Interviewer: What surface of the target does the binder cover?

Designer: It covers a largely helical patch of a bacterial HigA family addiction module antidote protein, where lysines, arginines and aspartates surround two adjacent prolines. The structures and binding outcomes here are all computed predictions, with no affinity measurements behind them.

Interviewer: The target sequence is: MARTPIHPGEILADELEETGLSAKKLADMIDVPPNRLYQIIAGKRSMTADTALRLGQYFGMAADFWMNLQTAYELDLARQQNGKAIQRIPKRSETAEPRPAA

The starting binder is an antibody Fv: VH: QVQLVQSGAEVKKPGASVKVSCKASGYTFTKSDIEWVRQAPRQGLEWMGEIDPLDAVTQLNQKFKDRVTMTRDTSTSTVYMELSSLRSEDTAVYYCARYKAIRGFDYWGQGTLVTVSS VL: DIVMTQTPLSLSVTPGQPASISCRSSQSLVSSDGDTNLYWYLHKPGQPPQLLIYELSNRFSGVPDRFSGSGSGTDFTLKISRVEAEDVGVYYCMQNFEGPYTFGGGTKVEIK

Numbering runs sequentially along each chain, and the reference is the best design so far. Does VH Leu54Thr reduce affinity?

Designer: Yes, predicted affinity decreases. In CDR-H2, Leu54 rests against target Arg36 and Asp50. The variant cannot be placed reliably, so its contacts are unknown, but threonine is shorter and more polar and probably covers that surface less well.

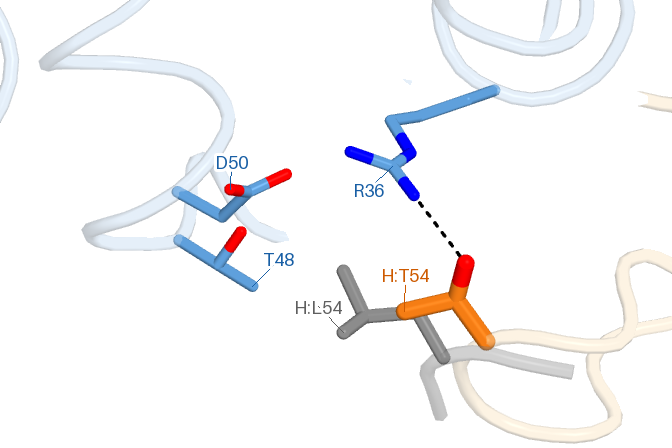
VH Leu54Thr is shown with the old side chain in gray, the new one in orange, and target Arg36, Thr48 and Asp50 in blue. Each close-up shows one of several predicted models, with close polar atoms joined by dashes; the discussion ignores those that don't recur across predictions.

Interviewer: Suppose I claim that VH Lys100Arg binds better than the reference. Do you agree?

Designer: I disagree; the prediction is about equal. This CDR-H3 lysine forms a salt bridge with target Asp31. Arginine keeps the charge but only grazes that aspartate, which suggests that this particular bridge contributes little. Lysine stays.

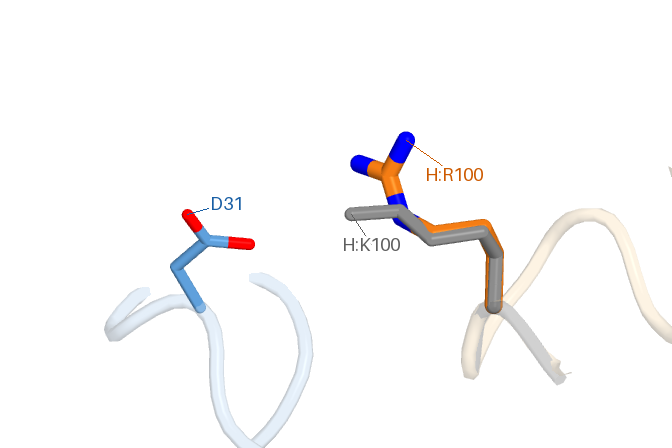
VH Lys100Arg is shown with target Asp31.

Interviewer: Would you rate VL Tyr101Ala as positive, negative or null for affinity?

Designer: Negative, by prediction. Tyr101 in CDR-L3 makes only glancing contact with target Tyr38, and the variant has no dependable pose, so the contacts don't explain the loss. The ring may support the neighbouring binder loops in a way alanine cannot.

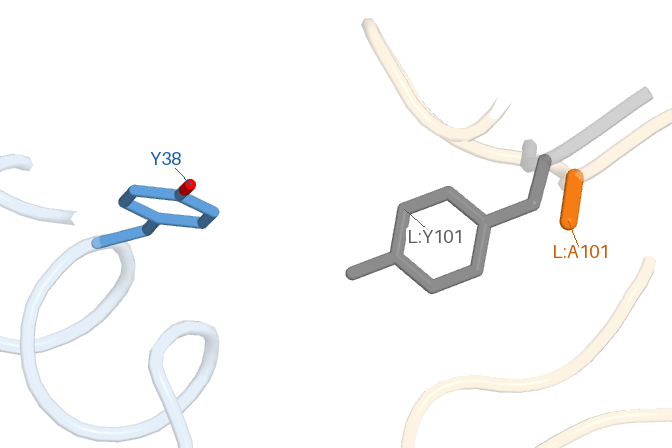
VL Tyr101Ala is shown with target Tyr38.

Interviewer: Does VH Leu54Asn weaken binding?

Designer: Yes, predicted affinity falls sharply, and the complex is too uncertain to show what replaces leucine's packing against target Arg36 and Asp50. Asparagine is close to leucine in size, yet fares worse than threonine. I infer that nonpolar surface matters here, and that threonine's methyl group preserves a little of it.

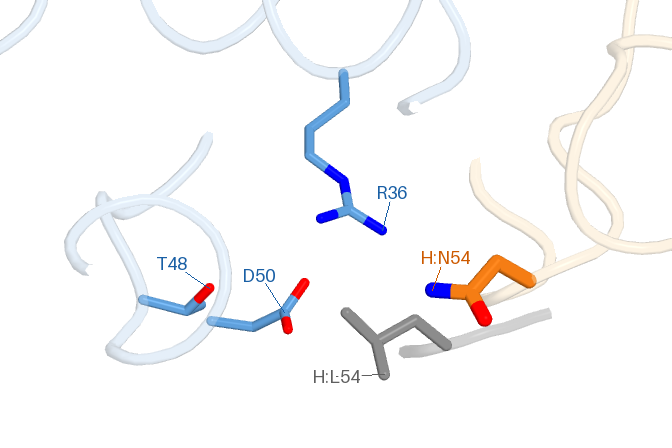
VH Leu54Asn appears with target Arg36, Thr48 and Asp50.

Interviewer: My claim is that VL Tyr39Gln improves on the reference. Agree or disagree?

Designer: Disagree; it is predicted to bind worse. Tyr39 in CDR-L1 hydrogen-bonds to target Lys24, which also meets VL Asn37, Glu55 and Asn96. The variant's placement is uncertain. Glutamine can form hydrogen bonds too, but may lack the reach and rigidity to make this one.

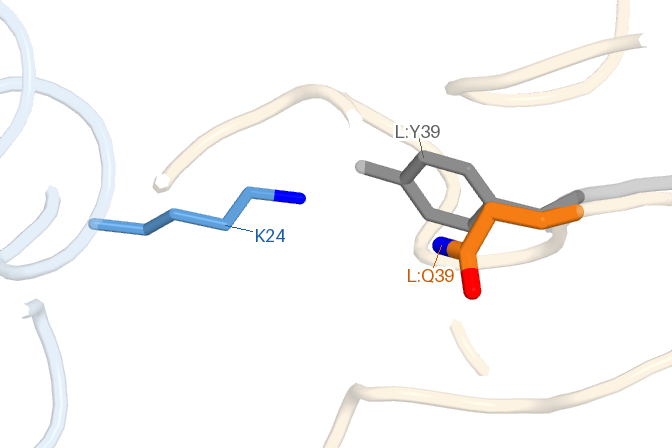
VL Tyr39Gln appears with target Lys24.

Interviewer: How do you rate VH Ala101Lys?

Designer: Strongly negative for predicted affinity. Ala101 in CDR-H3 sits against target Asp28 and Pro34. Lysine might seem a good partner for the aspartate, but no trustworthy pose emerges. The likely trouble is a long, charged side chain in a space suited to a methyl group.

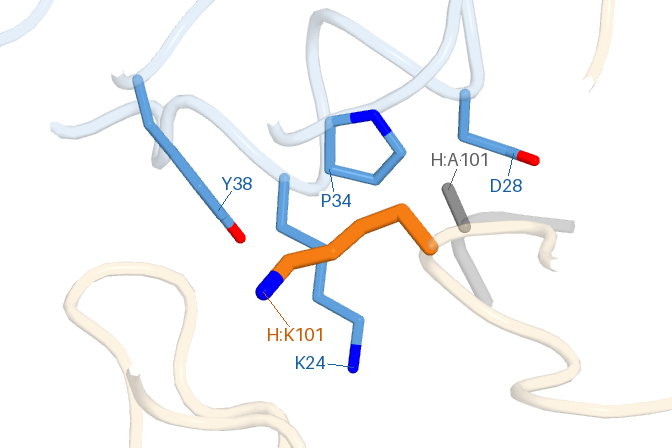
The VH Ala101Lys variant is laid onto the reference pose, with target Lys24, Asp28, Pro34 and Tyr38.

Interviewer: Does VH Asp55Phe cost affinity?

Designer: Yes, the computed loss is large. Asp55 in CDR-H2 forms a salt bridge with target Arg45, as does VH Asp52. The new contacts can't be assigned, but phenylalanine has no charge to offer the arginine, and its bulk may add to the problem.

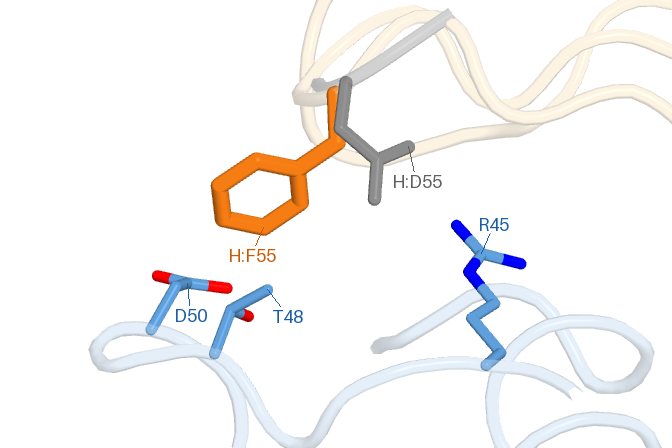
The VH Asp55Phe variant is laid onto the reference pose, with target Arg45, Thr48 and Asp50.

Interviewer: Would you agree that VL Ser32Phe makes a better binder?

Designer: No, modelled binding is about equal. Ser32 in CDR-L1 just brushes target Gly20, Leu21 and Ser22, whereas phenylalanine packs against them. Covering more of this apparent edge of the site brings no clear benefit, so serine stays.

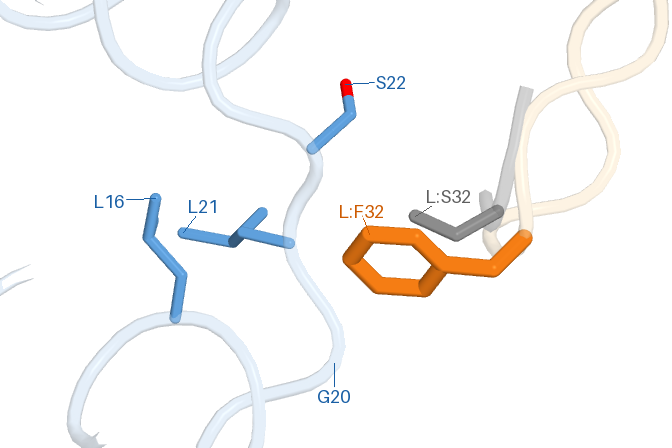
VL Ser32Phe is drawn with target Leu16, Gly20, Leu21 and Ser22.

Interviewer: Is VH Lys31Asn positive, negative or null?

Designer: Positive, according to the prediction. The CDR-H1 lysine forms a salt bridge with target Asp31, but also lies near the positive charge of target Arg54. Asparagine still packs against the aspartate and hydrogen-bonds to both residues. A neutral amide plausibly suits this mixed pair because it engages each without repelling either. This variant becomes the reference.

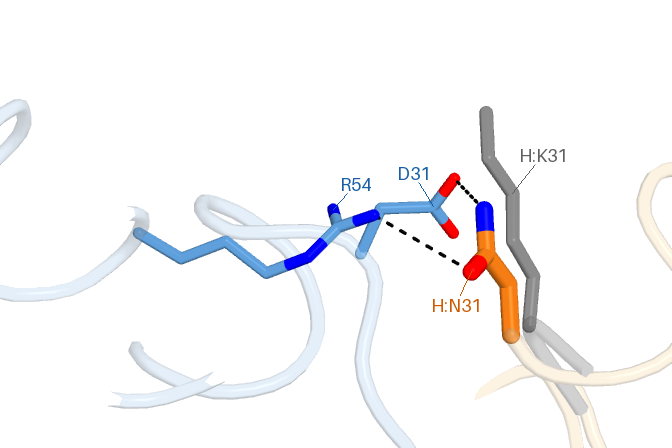
VH Lys31Asn is drawn with target Asp31 and Arg54.

Interviewer: On that background, does VL Asn96Asp reduce affinity?

Designer: No, predicted affinity increases. In CDR-L3, a hydrogen bond to target Lys24 becomes a salt bridge with almost no change in side-chain shape, which probably explains the gain. Elsewhere, VH Ala101 gains packing against target Ala27, and VH Ile102 and VL Asp33 against target Lys25, while VH Gln59 loses its hydrogen bond to target Asn35. The reference now carries both VH Lys31Asn and VL Asn96Asp.

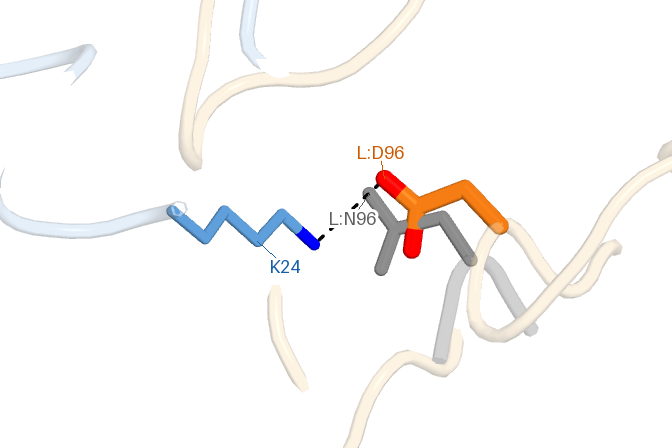
VL Asn96Asp is shown with target Lys24.

Interviewer: Say I claim that VL Asp35Gln binds better than this new reference.

Designer: I disagree; it is expected to bind about equally. Asp35 in CDR-L1 forms a salt bridge with target Lys25, which glutamine hardly reaches. VL Asp33 also pairs with that lysine and may cover for the loss. The mutation is not carried forward.

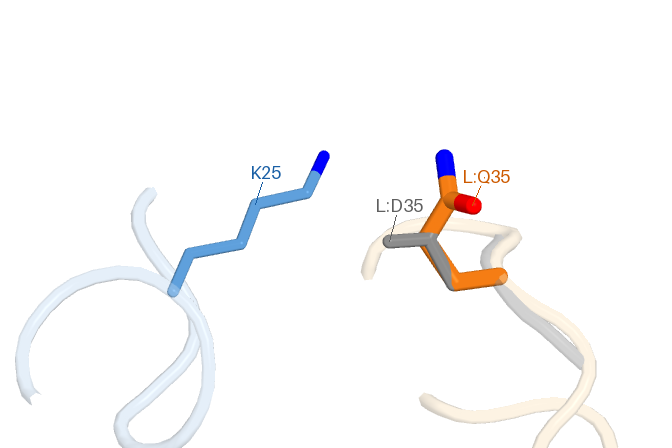
VL Asp35Gln is shown with target Lys25.

Interviewer: What is your rating for VH Ala101Tyr?

Designer: Strongly negative in the prediction. The alanine now nestles against target Ala27, Asp28 and Pro34, and with tyrosine there is no reliable bound arrangement. Lysine and tyrosine differ greatly in chemistry but are both much larger than alanine, so lack of room is the simplest inference.

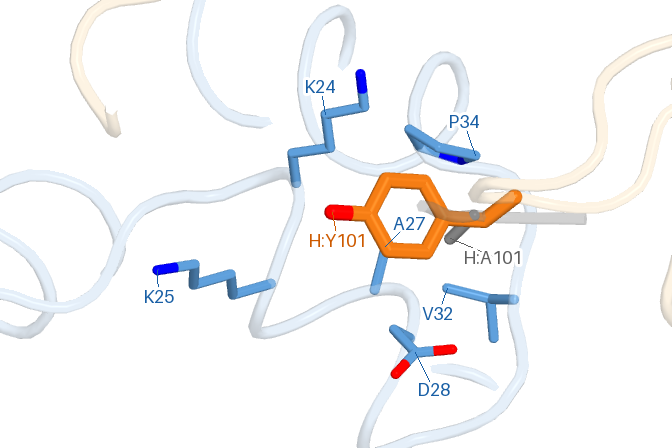
VH Ala101Tyr appears with target residues including Ala27, Asp28 and Pro34.

Interviewer: Does VH Ile102Trp lower affinity?

Designer: Yes, computed affinity drops steeply. At this CDR-H3 position, tryptophan lies against target Lys24, Lys25 and Asp28, just as isoleucine does. However, VL Asp33 and Asp35 both lose their salt bridges to target Lys25, and VL Asp33 loses its packing there too. The larger ring seems to disrupt its neighbours' contacts while keeping its own.

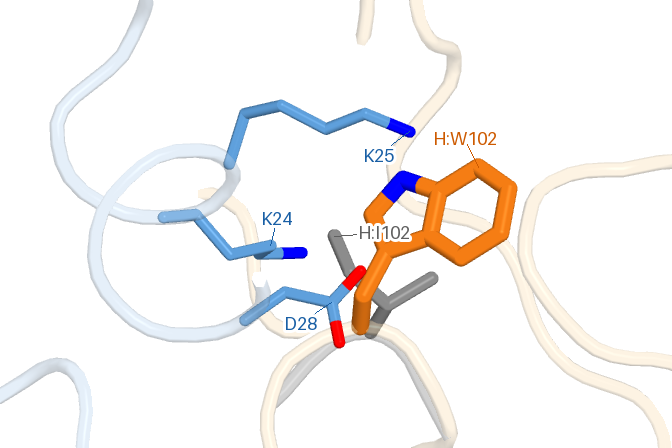
VH Ile102Trp appears with target Lys24, Lys25 and Asp28.

Interviewer: Agree or disagree: VH Thr30Gln is a better binder than the reference.

Designer: Disagree; they are predicted to be about level. This CDR-H1 residue hydrogen-bonds to target Arg36 through its backbone, so glutamine keeps the bond. VH Gln59 gains packing against target Asn35, while VL Asp33 loses its packing and salt bridge with target Lys25, with no clear net effect. Threonine stays.

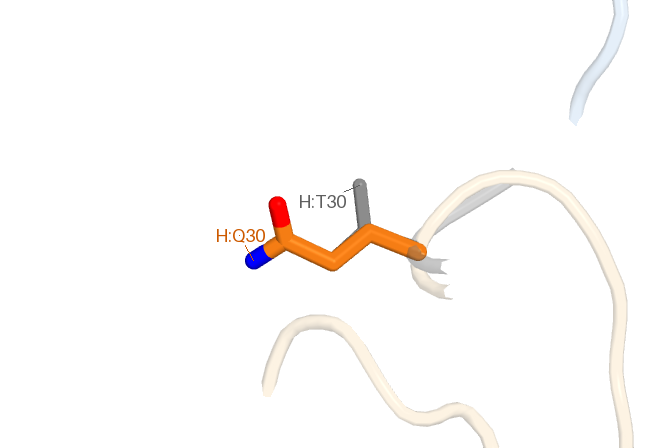
VH Thr30Gln is shown with no target residue close enough to be drawn.

Interviewer: Positive, negative or null for VL Asp33Tyr?

Designer: Null, most likely, going by the prediction. The CDR-L1 aspartate packs against target Ser22 and Lys25, with a hydrogen bond to the first and a salt bridge to the second. Tyrosine instead lies along target Gly20, Leu21 and Ser22 and hydrogen-bonds to the Leu21 backbone. The exchange appears even, perhaps because VL Asp35 still pairs with the lysine. The reference is unchanged.

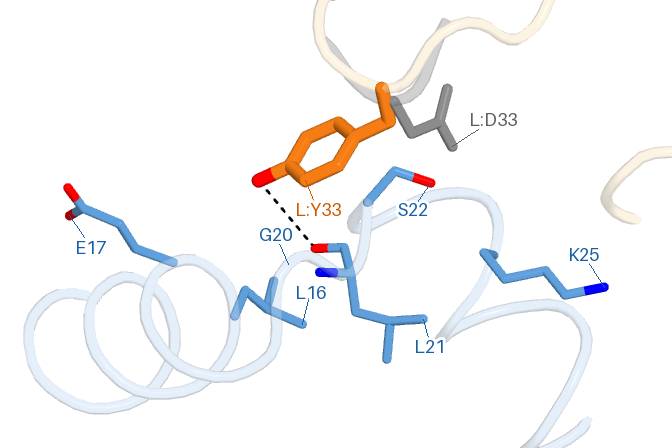
VL Asp33Tyr is drawn with target residues including Gly20, Leu21, Ser22 and Lys25.

Interviewer: Does VH Asp52Trp reduce affinity?

Designer: Yes, it is predicted to bind far worse. Asp52 in CDR-H2 forms salt bridges with target Arg36 and Arg45 and packs against the latter. Tryptophan only leans on Arg36. VH Thr30 and Leu54 also lose their contacts with that arginine, and VL Asp33 its packing against target Lys25. New hydrogen bonds from VH Glu50 and VL Tyr101 to target Asn35 apparently cannot offset the lost charge and added bulk.

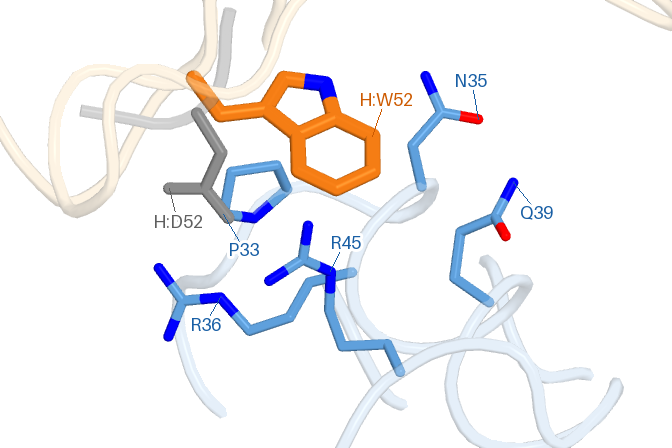
VH Asp52Trp is drawn with target residues including Asn35, Arg36 and Arg45.

Interviewer: And if I claim that VH Asp33Phe binds better than the reference?

Designer: I disagree; modelled binding is far worse. This CDR-H1 aspartate sits against target Pro33, and the variant cannot be positioned with confidence. That contact alone doesn't explain so large a loss. The ring may crowd the interface, or the acid may help suit the binder to this positively charged region.

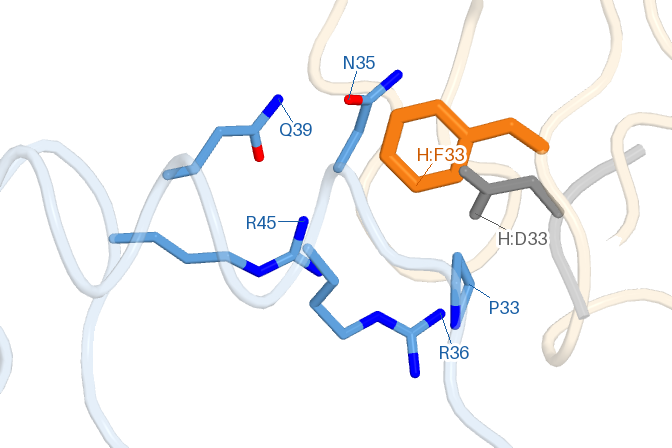
VH Asp33Phe is shown with target Pro33, Asn35, Arg36, Gln39 and Arg45.

Interviewer: Which design ranks best overall?

Designer: The VH Lys31Asn/VL Asn96Asp variant. It is predicted to bind far better than the starting design, with moderate confidence in its modelled interface.

Its sequence is: VH: QVQLVQSGAEVKKPGASVKVSCKASGYTFTNSDIEWVRQAPRQGLEWMGEIDPLDAVTQLNQKFKDRVTMTRDTSTSTVYMELSSLRSEDTAVYYCARYKAIRGFDYWGQGTLVTVSS VL: DIVMTQTPLSLSVTPGQPASISCRSSQSLVSSDGDTNLYWYLHKPGQPPQLLIYELSNRFSGVPDRFSGSGSGTDFTLKISRVEAEDVGVYYCMQDFEGPYTFGGGTKVEIK

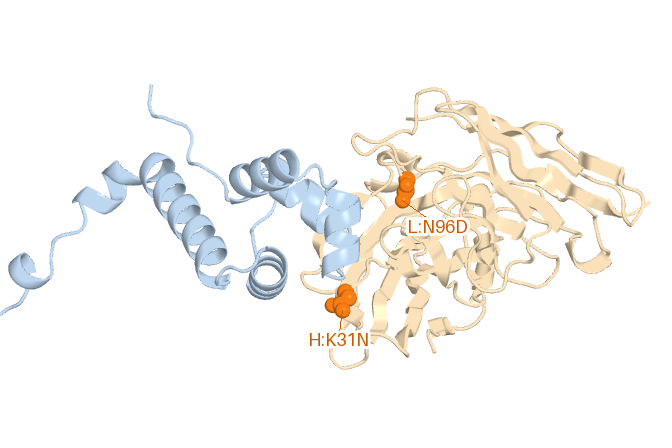
The whole final complex is shown with the target in pale blue, the binder in pale orange, and the side chains changed by VH Lys31Asn/VL Asn96Asp as orange spheres.

Interviewer: So what does this target want from a binder?

Designer: The predictions favor charge matched to each part of the surface. Target Lys24 is best met by an acid at VL 96, alongside VL Tyr39 and the untested VL Asn37 and Glu55. Target Arg36 and Arg45 favor VH Asp52, with VH Asp55 also serving Arg45. Where target Asp31 and Arg54 lie together, a neutral hydrogen-bonding asparagine at VH 31 does better than lysine. Target Lys25 seems able to spare either VL Asp33 or Asp35, though perhaps not both.

For packing, they favor nonpolar leucine at VH 54, small alanine at VH 101 and isoleucine at VH 102, with VH Asp33 and VL Tyr101 retained. They argue against polar replacements at VH 54, large side chains at VH 101 and 102, and aromatic rings in place of the aspartates at VH 33, 52 and 55. Rings are tolerated at VL 32 and 33, but bring no predicted gain.